# Editing a minibinder against a Parcubacteria Nudix hydrolase

The starting design was an 86-residue helical minibinder, and its target was a Nudix hydrolase domain-containing protein from the Parcubacteria group.

Target sequence: MENKVSAATFIIIRPDRTILMQKRDDGRGKKIPYPNKWCFPGGAKEDYDKNYVDCVIREAMEEYDLKLKKEDCRLIHVYSHDYTENDHVFLCQIDENQEPMIREGAGMEWMKINKIKKLGPGLAWVQNEIISELEKNLK

Starting design: SRLSPAESAELEAVAERLLELLAIHKAAAERGGKASEADRKEFQRLTGRFIVLLVQNGEDEIDVQDLTDAEFEAVIREAMARNRAQ

Predicted starting complex, target first:
């Protein structure tokens, strides 16, 4: 039986209002969703995560070496899509002193929202639903 | 309350529509079928919106996958009651 994964997405924003984007790798011989596309960071919720914000905090540290605080993470969207059910999307503020270190993927870039919107085919299309909610929460 | 007046009104409207959709899904199941695709999609979307509004208002995350329809209905009605009392 094919099952979708419960997951969290975390949108990391700095005081200069740039947002961390990650370019997905090509799968390295495995089939993965949206190879070579830009996306927001995220990860699967594990049974030992108490809730979705705890999943975000764990994944941010494991995958990006980022220390997030719960009070700096705001839930802005919950939706299901091709490979994920109940994807909880958090907008997470960090100060300018932290430097992320990507452990997986083909690269990362800090982008302003207008650049993200112009990525077009370069953006994993499931991320477009998030853009609308993100803009509402940036005002 | 952490919700704006507009968000509080949205919570009420979303909760009311979710109760209607739960009744629609239940009636369809009682006839051996499923609610329409449009109703199922609306239910999924509004469930997500409901969760966001609850958490933004300072309530705990809920994982609706762990709830029966009756349990989810109770969560919705309790949220409406709290929202109206503010």
């Amino acid at each position: 039986m094919e099952n979708k994964v419960s997951a969290a997405t975390f949108i990391i924003i700095r005081p200069d209002r740039t947002i961390l984007m990650q370019k997905r790798d090509d799968g390295r011989g495995k089939k993965i969703p949206y190879p070579n596309k830009w996306c927001f960071p995220g990860g699967a919720k594990e049974d030992y995560d108490k809730n979705y914000v705890d999943c975000v905090i764990r994944e941010a540290m494991e995958e990006y070496d980022l220390k997030l605080k719960k009070e700096d993470c705001r839930l802005i969207h919950v939706y299901s899509h091709d490979y994920t059910e109940n994807d909880h999307v958090f907008l997470c503020q960090i100060d300018e002193n932290q430097e992320p270190m990507i452990r997986e993927g083909a690269g990362m870039e800090w982008m302003k929202i207008n650049k993200i919107k112009k990525l077009g085919p370069g953006l994993a299309w499931v991320q477009n639903e998030i853009i609308s909610e993100l803009e509402k929460n940036l005002k | 309350s952490r919700l704006s007046p507009a968000e509080s009104a949205e919570l009420e409207a979303v909760a009311e529509r979710l109760l209607e959709l739960l009744a629609i899904h239940k009636a369809a199941a009682e006839r051996g079928g499923k609610a329409s695709e449009a109703d199922r999609k609306e239910f999924q979307r509004l469930t997500g919106r409901f969760i966001v509004l609850l958490v933004q208002n300072g309530e705990d995350e809920i994982d609706v996958q762990d709830l029966t329809d009756a349990e989810f209905e109770a969560v919705i009605r309790e949220a409406m009651a709290r929202n109206r009392a503010q």

The binder's second helix lay against a target strand, with Ile51, Val52 and Val55 covering the stretch from target Leu75 to Val78. On either side, binder Gln44 hydrogen-bonded to target Ser80, and Gln56 to target Arg74 and the Leu75 backbone. In the following loop, Glu61 met target Asn51, Tyr52 and Val53, while Gln65 hydrogen-bonded to target Ser6.

None of these binders was made or assayed, so every structure and outcome is a prediction. Each design was compared with the template, the best sequence up to that point.

## Design 1: E7Q/Q65N/D66K

E7Q/Q65N/D66K was predicted to boost binding and became the template. In the loop, the shorter Asn65 kept the bond to target Ser6 and added others to Asn86 and the Glu85 backbone. Lys66, replacing an idle aspartate, formed a salt bridge with target Asp47 despite the like charge of nearby Lys45. Binder Asp63 also engaged target Lys45 and Tyr52, while Gln7 in the first helix made no lasting contact. The richer polar network plausibly explains the gain.

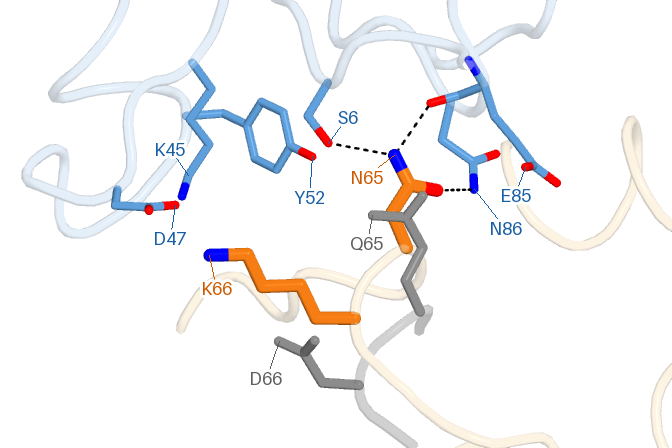
Q65N/D66K near target Ser6, Lys45, Asp47, Glu85 and Asn86, with old side chains gray, new ones orange and target residues blue. Here and below, any dashes link polar atoms that lie close in one sampled model; a bond that most other predictions lack is treated as absent in the text.

## Design 2: Q44L/E61R/I62A

With Q44L/E61R/I62A, computed binding went down sharply. Arg61 lost the glutamate's hydrogen bonds to the target backbone at Tyr52 and Val53, and binder Asp63 lost its salt bridge. Leu44 and Ala62 gave up only faint contacts, so a disturbed loop seems the likelier cause.

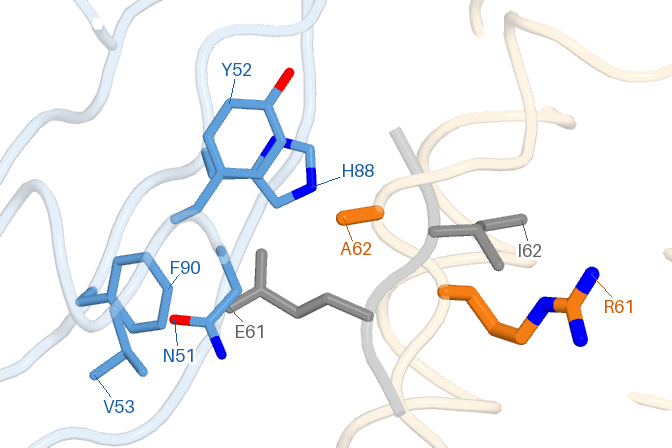
E61R/I62A near target Asn51, Tyr52, Val53 and His88.

## Design 3: I51Y/D63L/N65H

I51Y/D63L/N65H was predicted to be very damaging. The larger Tyr51 kept its helix contacts and reached target Leu75, but the loop came loose. Leu63 could not replace the aspartate's bonds to target Lys45 and Tyr52, His65 only grazed target Asn86, and the Lys66 salt bridge disappeared. These losses probably outweighed new bonds to target Arg74 and Glu133.

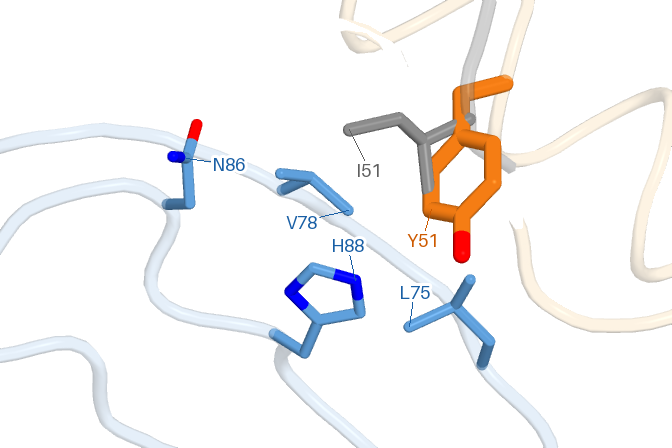
I51Y beside target Leu75, Val78, Asn86 and His88.

## Design 4: V52W/Q56M/E61D

V52W/Q56M/E61D was predicted to destabilize the complex severely, leaving no reliable binding arrangement. Val52 had nestled against target Leu75 through Val78, where tryptophan may be too bulky. The edits also altered Gln56 and Glu61, both bonded to the target backbone, so the cause is uncertain.

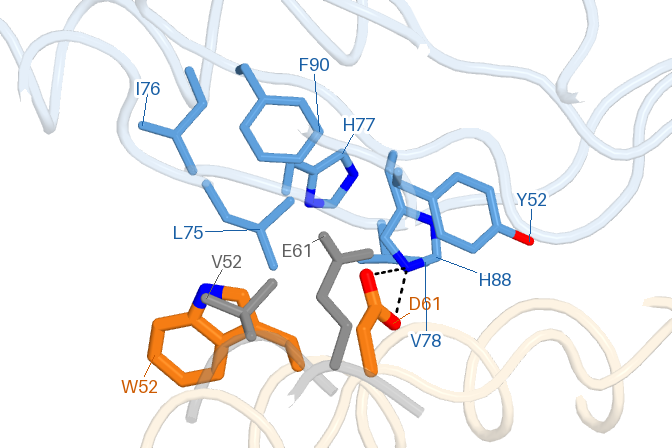
V52W/E61D with target Tyr52 and Leu75 through Val78.

## Design 5: T47I/Q56D/D63Q

Computed binding fell steeply with T47I/Q56D/D63Q. Asp56 traded a bond to the target's Leu75 backbone for a salt bridge with Arg74. Neutral Gln63 reached the target's Lys50 backbone but surrendered the Lys45 salt bridge, and Ile47 lost a slight touch on target Asn86. Binder Ile51 and Val52 also shed contacts, suggesting a poorer helix fit.

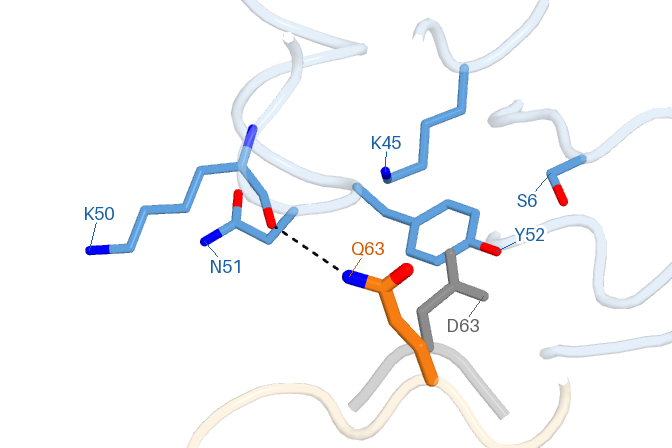
D63Q among target Ser6, Lys45, Lys50 and Tyr52.

## Design 6: V52A/E61L/D63H

V52A/E61L/D63H was predicted to be very harmful, and the binder could not be placed with confidence. Alanine would cover less of the target strand than Val52, leucine lacks Glu61's hydrogen-bonding group, and histidine lacks the negative charge that paired Asp63 with target Lys45. Their separate effects are unknown.

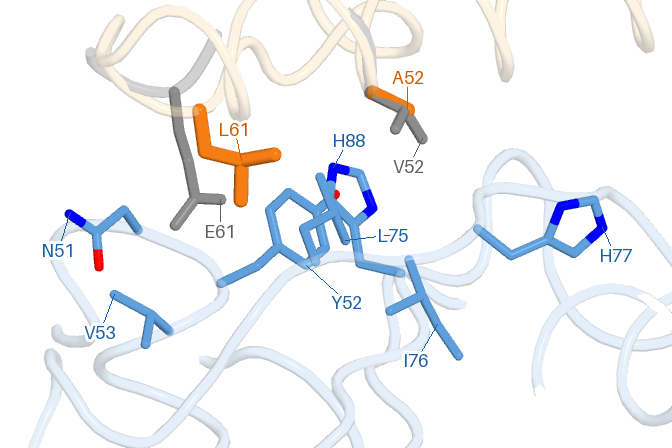
V52A/E61L laid onto the template's pose, near target Asn51, Tyr52, Leu75 and His77.

## Design 7: V52A/V64A/N65T

V52A/V64A/N65T was predicted to diminish binding greatly, again without a trustworthy pose. It trimmed Val52 on the helix and Val64, which had brushed target Asn86. Threonine's shorter reach may also have broken the Asn65 network with target Ser6, Glu85 and Asn86.

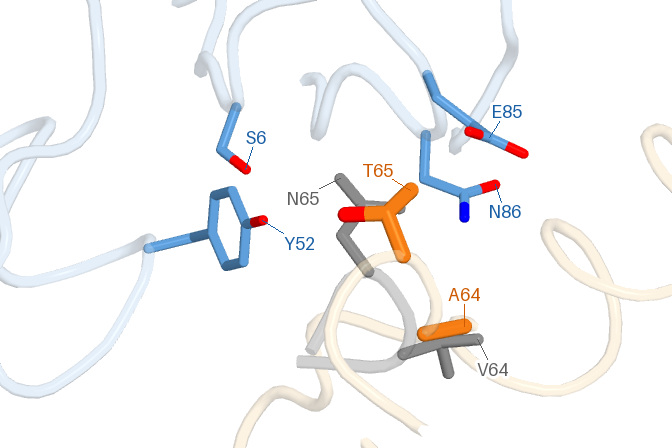
V64A/N65T laid onto the template's pose, near target Ser6, Tyr52, Glu85 and Asn86.

## Design 8: Q56D/E61H/K66M

Computed binding went down with Q56D/E61H/K66M. This time Asp56 hardly reached target Arg74, so its earlier salt bridge was not dependable. His61 let go of the target around Tyr52, and uncharged Met66 lost the pairing with target Asp47. Each edit removed a polar link without replacing it.

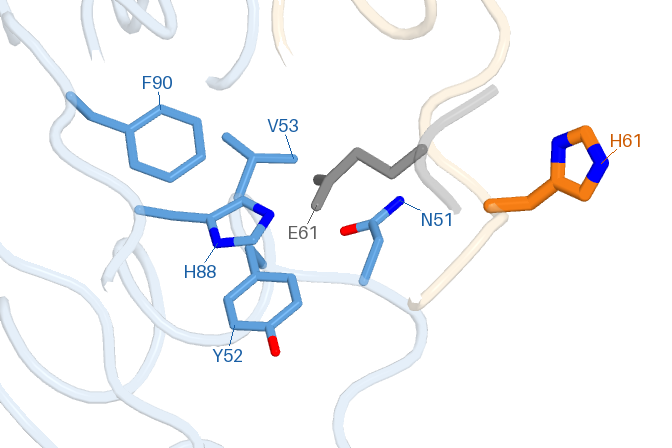
E61H near target Asn51, Tyr52 and Val53.

## Design 9: G48L/Q56G/D63Q

G48L/Q56G/D63Q was predicted to be highly damaging and yielded no convincing complex. Gly48 had sat close to target Val78 and Asn86, perhaps leaving no room for leucine. Gly56 removed the side chain that bonded to target Leu75 and may have weakened the helix, while Gln63 removed the charge facing target Lys45.

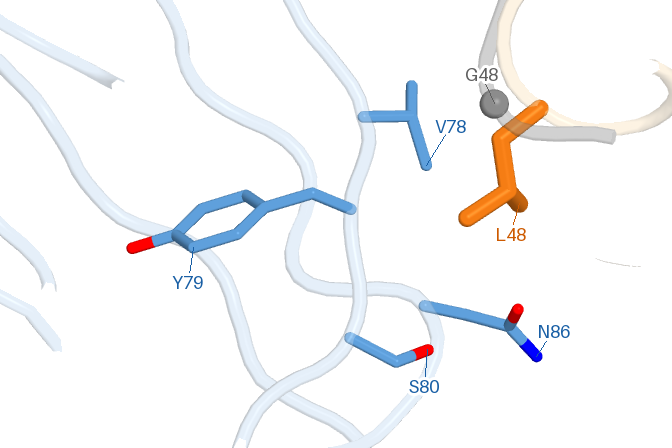
G48L beside target Val78, Tyr79, Ser80 and Asn86.

## Design 10: R40Q/E61L/I62G

R40Q/E61L/I62G was predicted to be advantageous and became the new template. Position 40 stayed clear of the target, and Leu61 abandoned the glutamate's contacts. However, binder Asp60 now formed a salt bridge with target Lys50 and a hydrogen bond with Asn51. Gly62 lay lightly against target Lys50 through Tyr52, where isoleucine had grazed His88. Glycine's flexibility may have let the loop resettle, which could explain why losing Glu61 carried no net cost here, although no edit was tried alone.

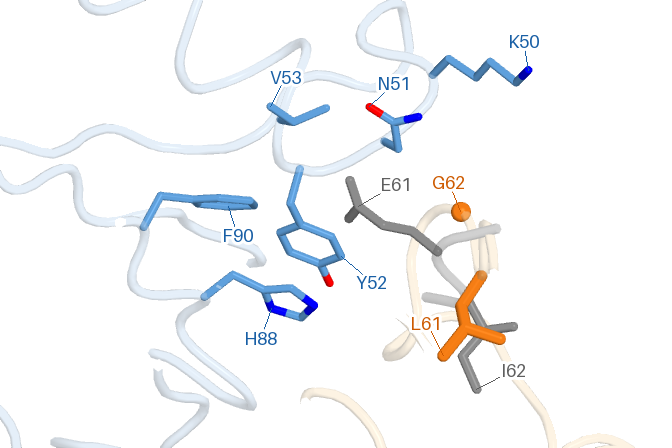
E61L/I62G near target Lys50, Asn51, Tyr52 and His88.

## Design 11: I51N/V52W/G62W

I51N/V52W/G62W was predicted to destabilize the complex badly, and no dependable pose emerged. Polar asparagine replaced the isoleucine resting on target Val78 and His88. Tryptophans replaced small residues on the helix and in the loop, and either could have crowded the target.

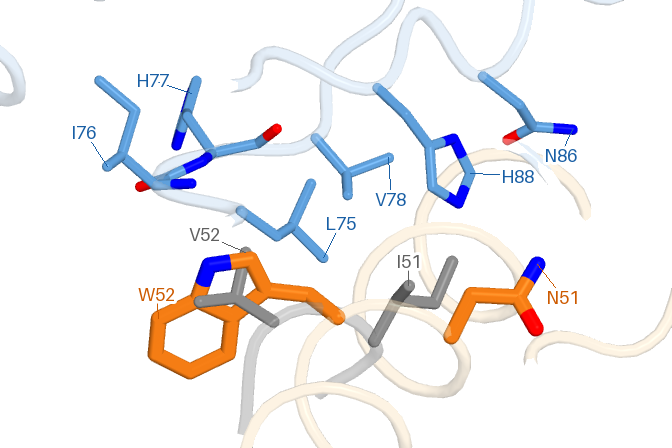
I51N/V52W with target Leu75 through Val78 and His88.

## Design 12: I51N/V55T/N65T

With I51N/V55T/N65T, computed binding dropped substantially and the binder shifted. Its Asn51 hydrogen-bonded to target His88 but left Val78, while Thr55 still rested on target Leu75. Thr65 kept only a faint touch on target Asn86, and the Asp60 contacts vanished. New bonds to target Ser80 and Glu133 apparently could not compensate.

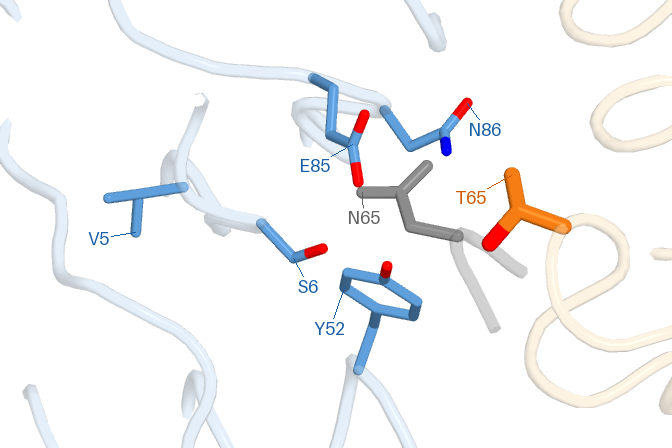
N65T near target Ser6, Glu85 and Asn86.

## Design 13: L3M/V64A/K66D

L3M/V64A/K66D was predicted to diminish binding markedly. In this template, Val64 sat among target Tyr52, Asn86 and His88, a space alanine probably underfilled. Asp66 lost the salt bridge by presenting a like charge to target Asp47, and binder Asp60 disengaged too. Position 3 stayed off the interface.

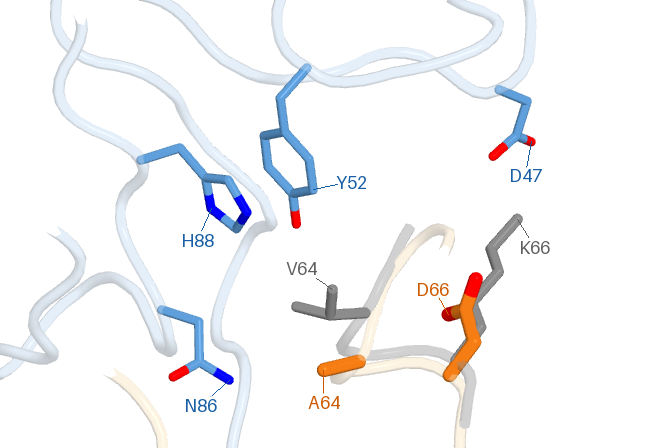
V64A/K66D with target Asp47, Tyr52, Asn86 and His88.

## Design 14: E16K/Q40R/Q44K

E16K/Q40R/Q44K was predicted to be strongly harmful. Positions 16 and 40 made no lasting target contact before or after, and Lys44 merely swapped a light touch on target Ser80 for one on Glu85. Yet the binder shifted, and Val64 left target Tyr52 and His88. The edited residues' contacts do not explain this.

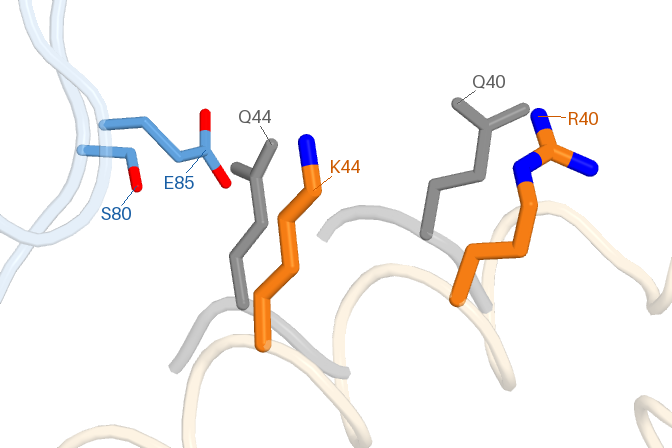
Q40R/Q44K with target Ser80 and Glu85.

## Design 15: L22A/L54A/A81E

L22A/L54A/A81E was predicted to be harmless, with binding about level, and the template was retained. These positions, spread over the three helices, had no stable target contact in either version. Binder Val64 lost its backbone bond to target Tyr52, suggesting that this bond alone is dispensable.

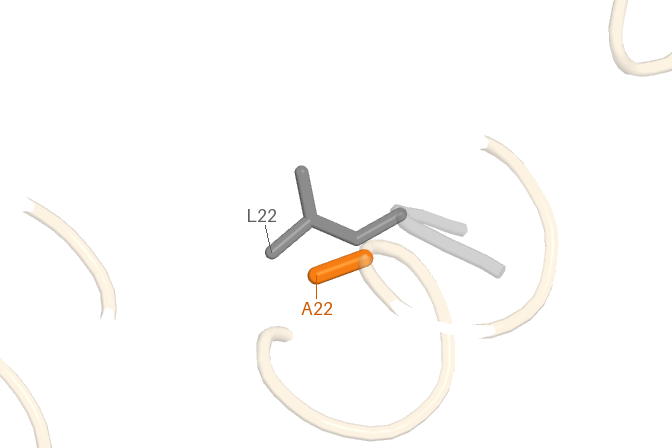
L22A, with no target residue close enough to draw.

## Design 16: V52L/D63S/V64F

Computed binding plunged with V52L/D63S/V64F, and the binder found no clear placement. Leucine and phenylalanine enlarged valines that were already well nested against the target. Serine also removed the charge from Asp63, which had linked target Ser6, Lys45 and Tyr52.

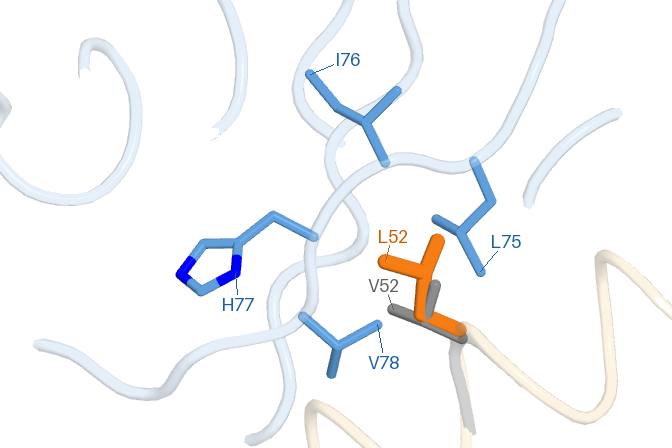
V52L laid onto the template's pose, against target Leu75 through Val78.

## Design 17: Q44I/V52L/Q56S

Q44I/V52L/Q56S was predicted to be severely damaging. Leu52 kept target Leu75 and Ile76 but lost His77 and Val78, hinting that shape matters here as well as hydrophobicity. The short Ser56 no longer reached the target's Leu75 backbone, Ile44 stayed peripheral, and binder Asp60 lost its salt bridge.

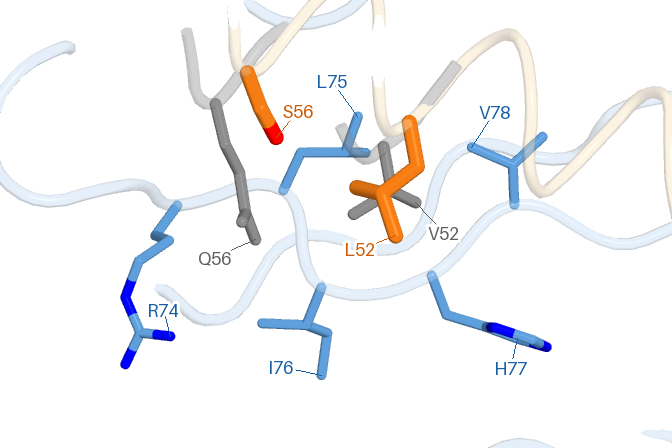
V52L/Q56S against target Arg74 through Val78.

## What the target wants

The best sequence overall was design 10, which carried E7Q/R40Q/E61L/I62G/Q65N/D66K. It had a confidently modelled interface and better predicted binding than the start.

Final design: SRLSPAQSAELEAVAERLLELLAIHKAAAERGGKASEADQKEFQRLTGRFIVLLVQNGEDLGDVNKLTDAEFEAVIREAMARNRAQ

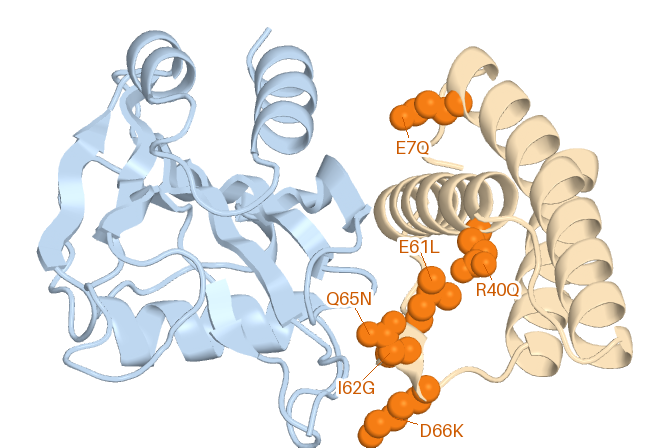
The final complex, with the target pale blue, the binder pale orange and the side chains changed from the start as orange spheres.

Because edits came in groups, the preferences at single positions are inferences. On the helix, the predictions favor compact, branched hydrophobic residues: Ile51, Val52 and Val55 over the target's Leu75 to Val78 strand, with Gln56 reaching its backbone. Every design that replaced Val52, whether with something smaller or larger, fared far worse.

In the loop, they favor charges that complement the target: Asp60 for Lys50, Asp63 for Lys45 and Lys66 for Asp47. Binder Asn65 suits target Ser6, Glu85 and Asn86, while Val64 fits among target Tyr52, Asn86 and His88. Leu61 with Gly62 accompanied the best loop arrangement.

The predictions argue against bulk at binder positions 48, 52 and 62, a polar residue at 51, resizing Val64, and removing the loop's paired charges or Asn65. A new bond at the edge rarely seemed to repay a loss in these central contacts.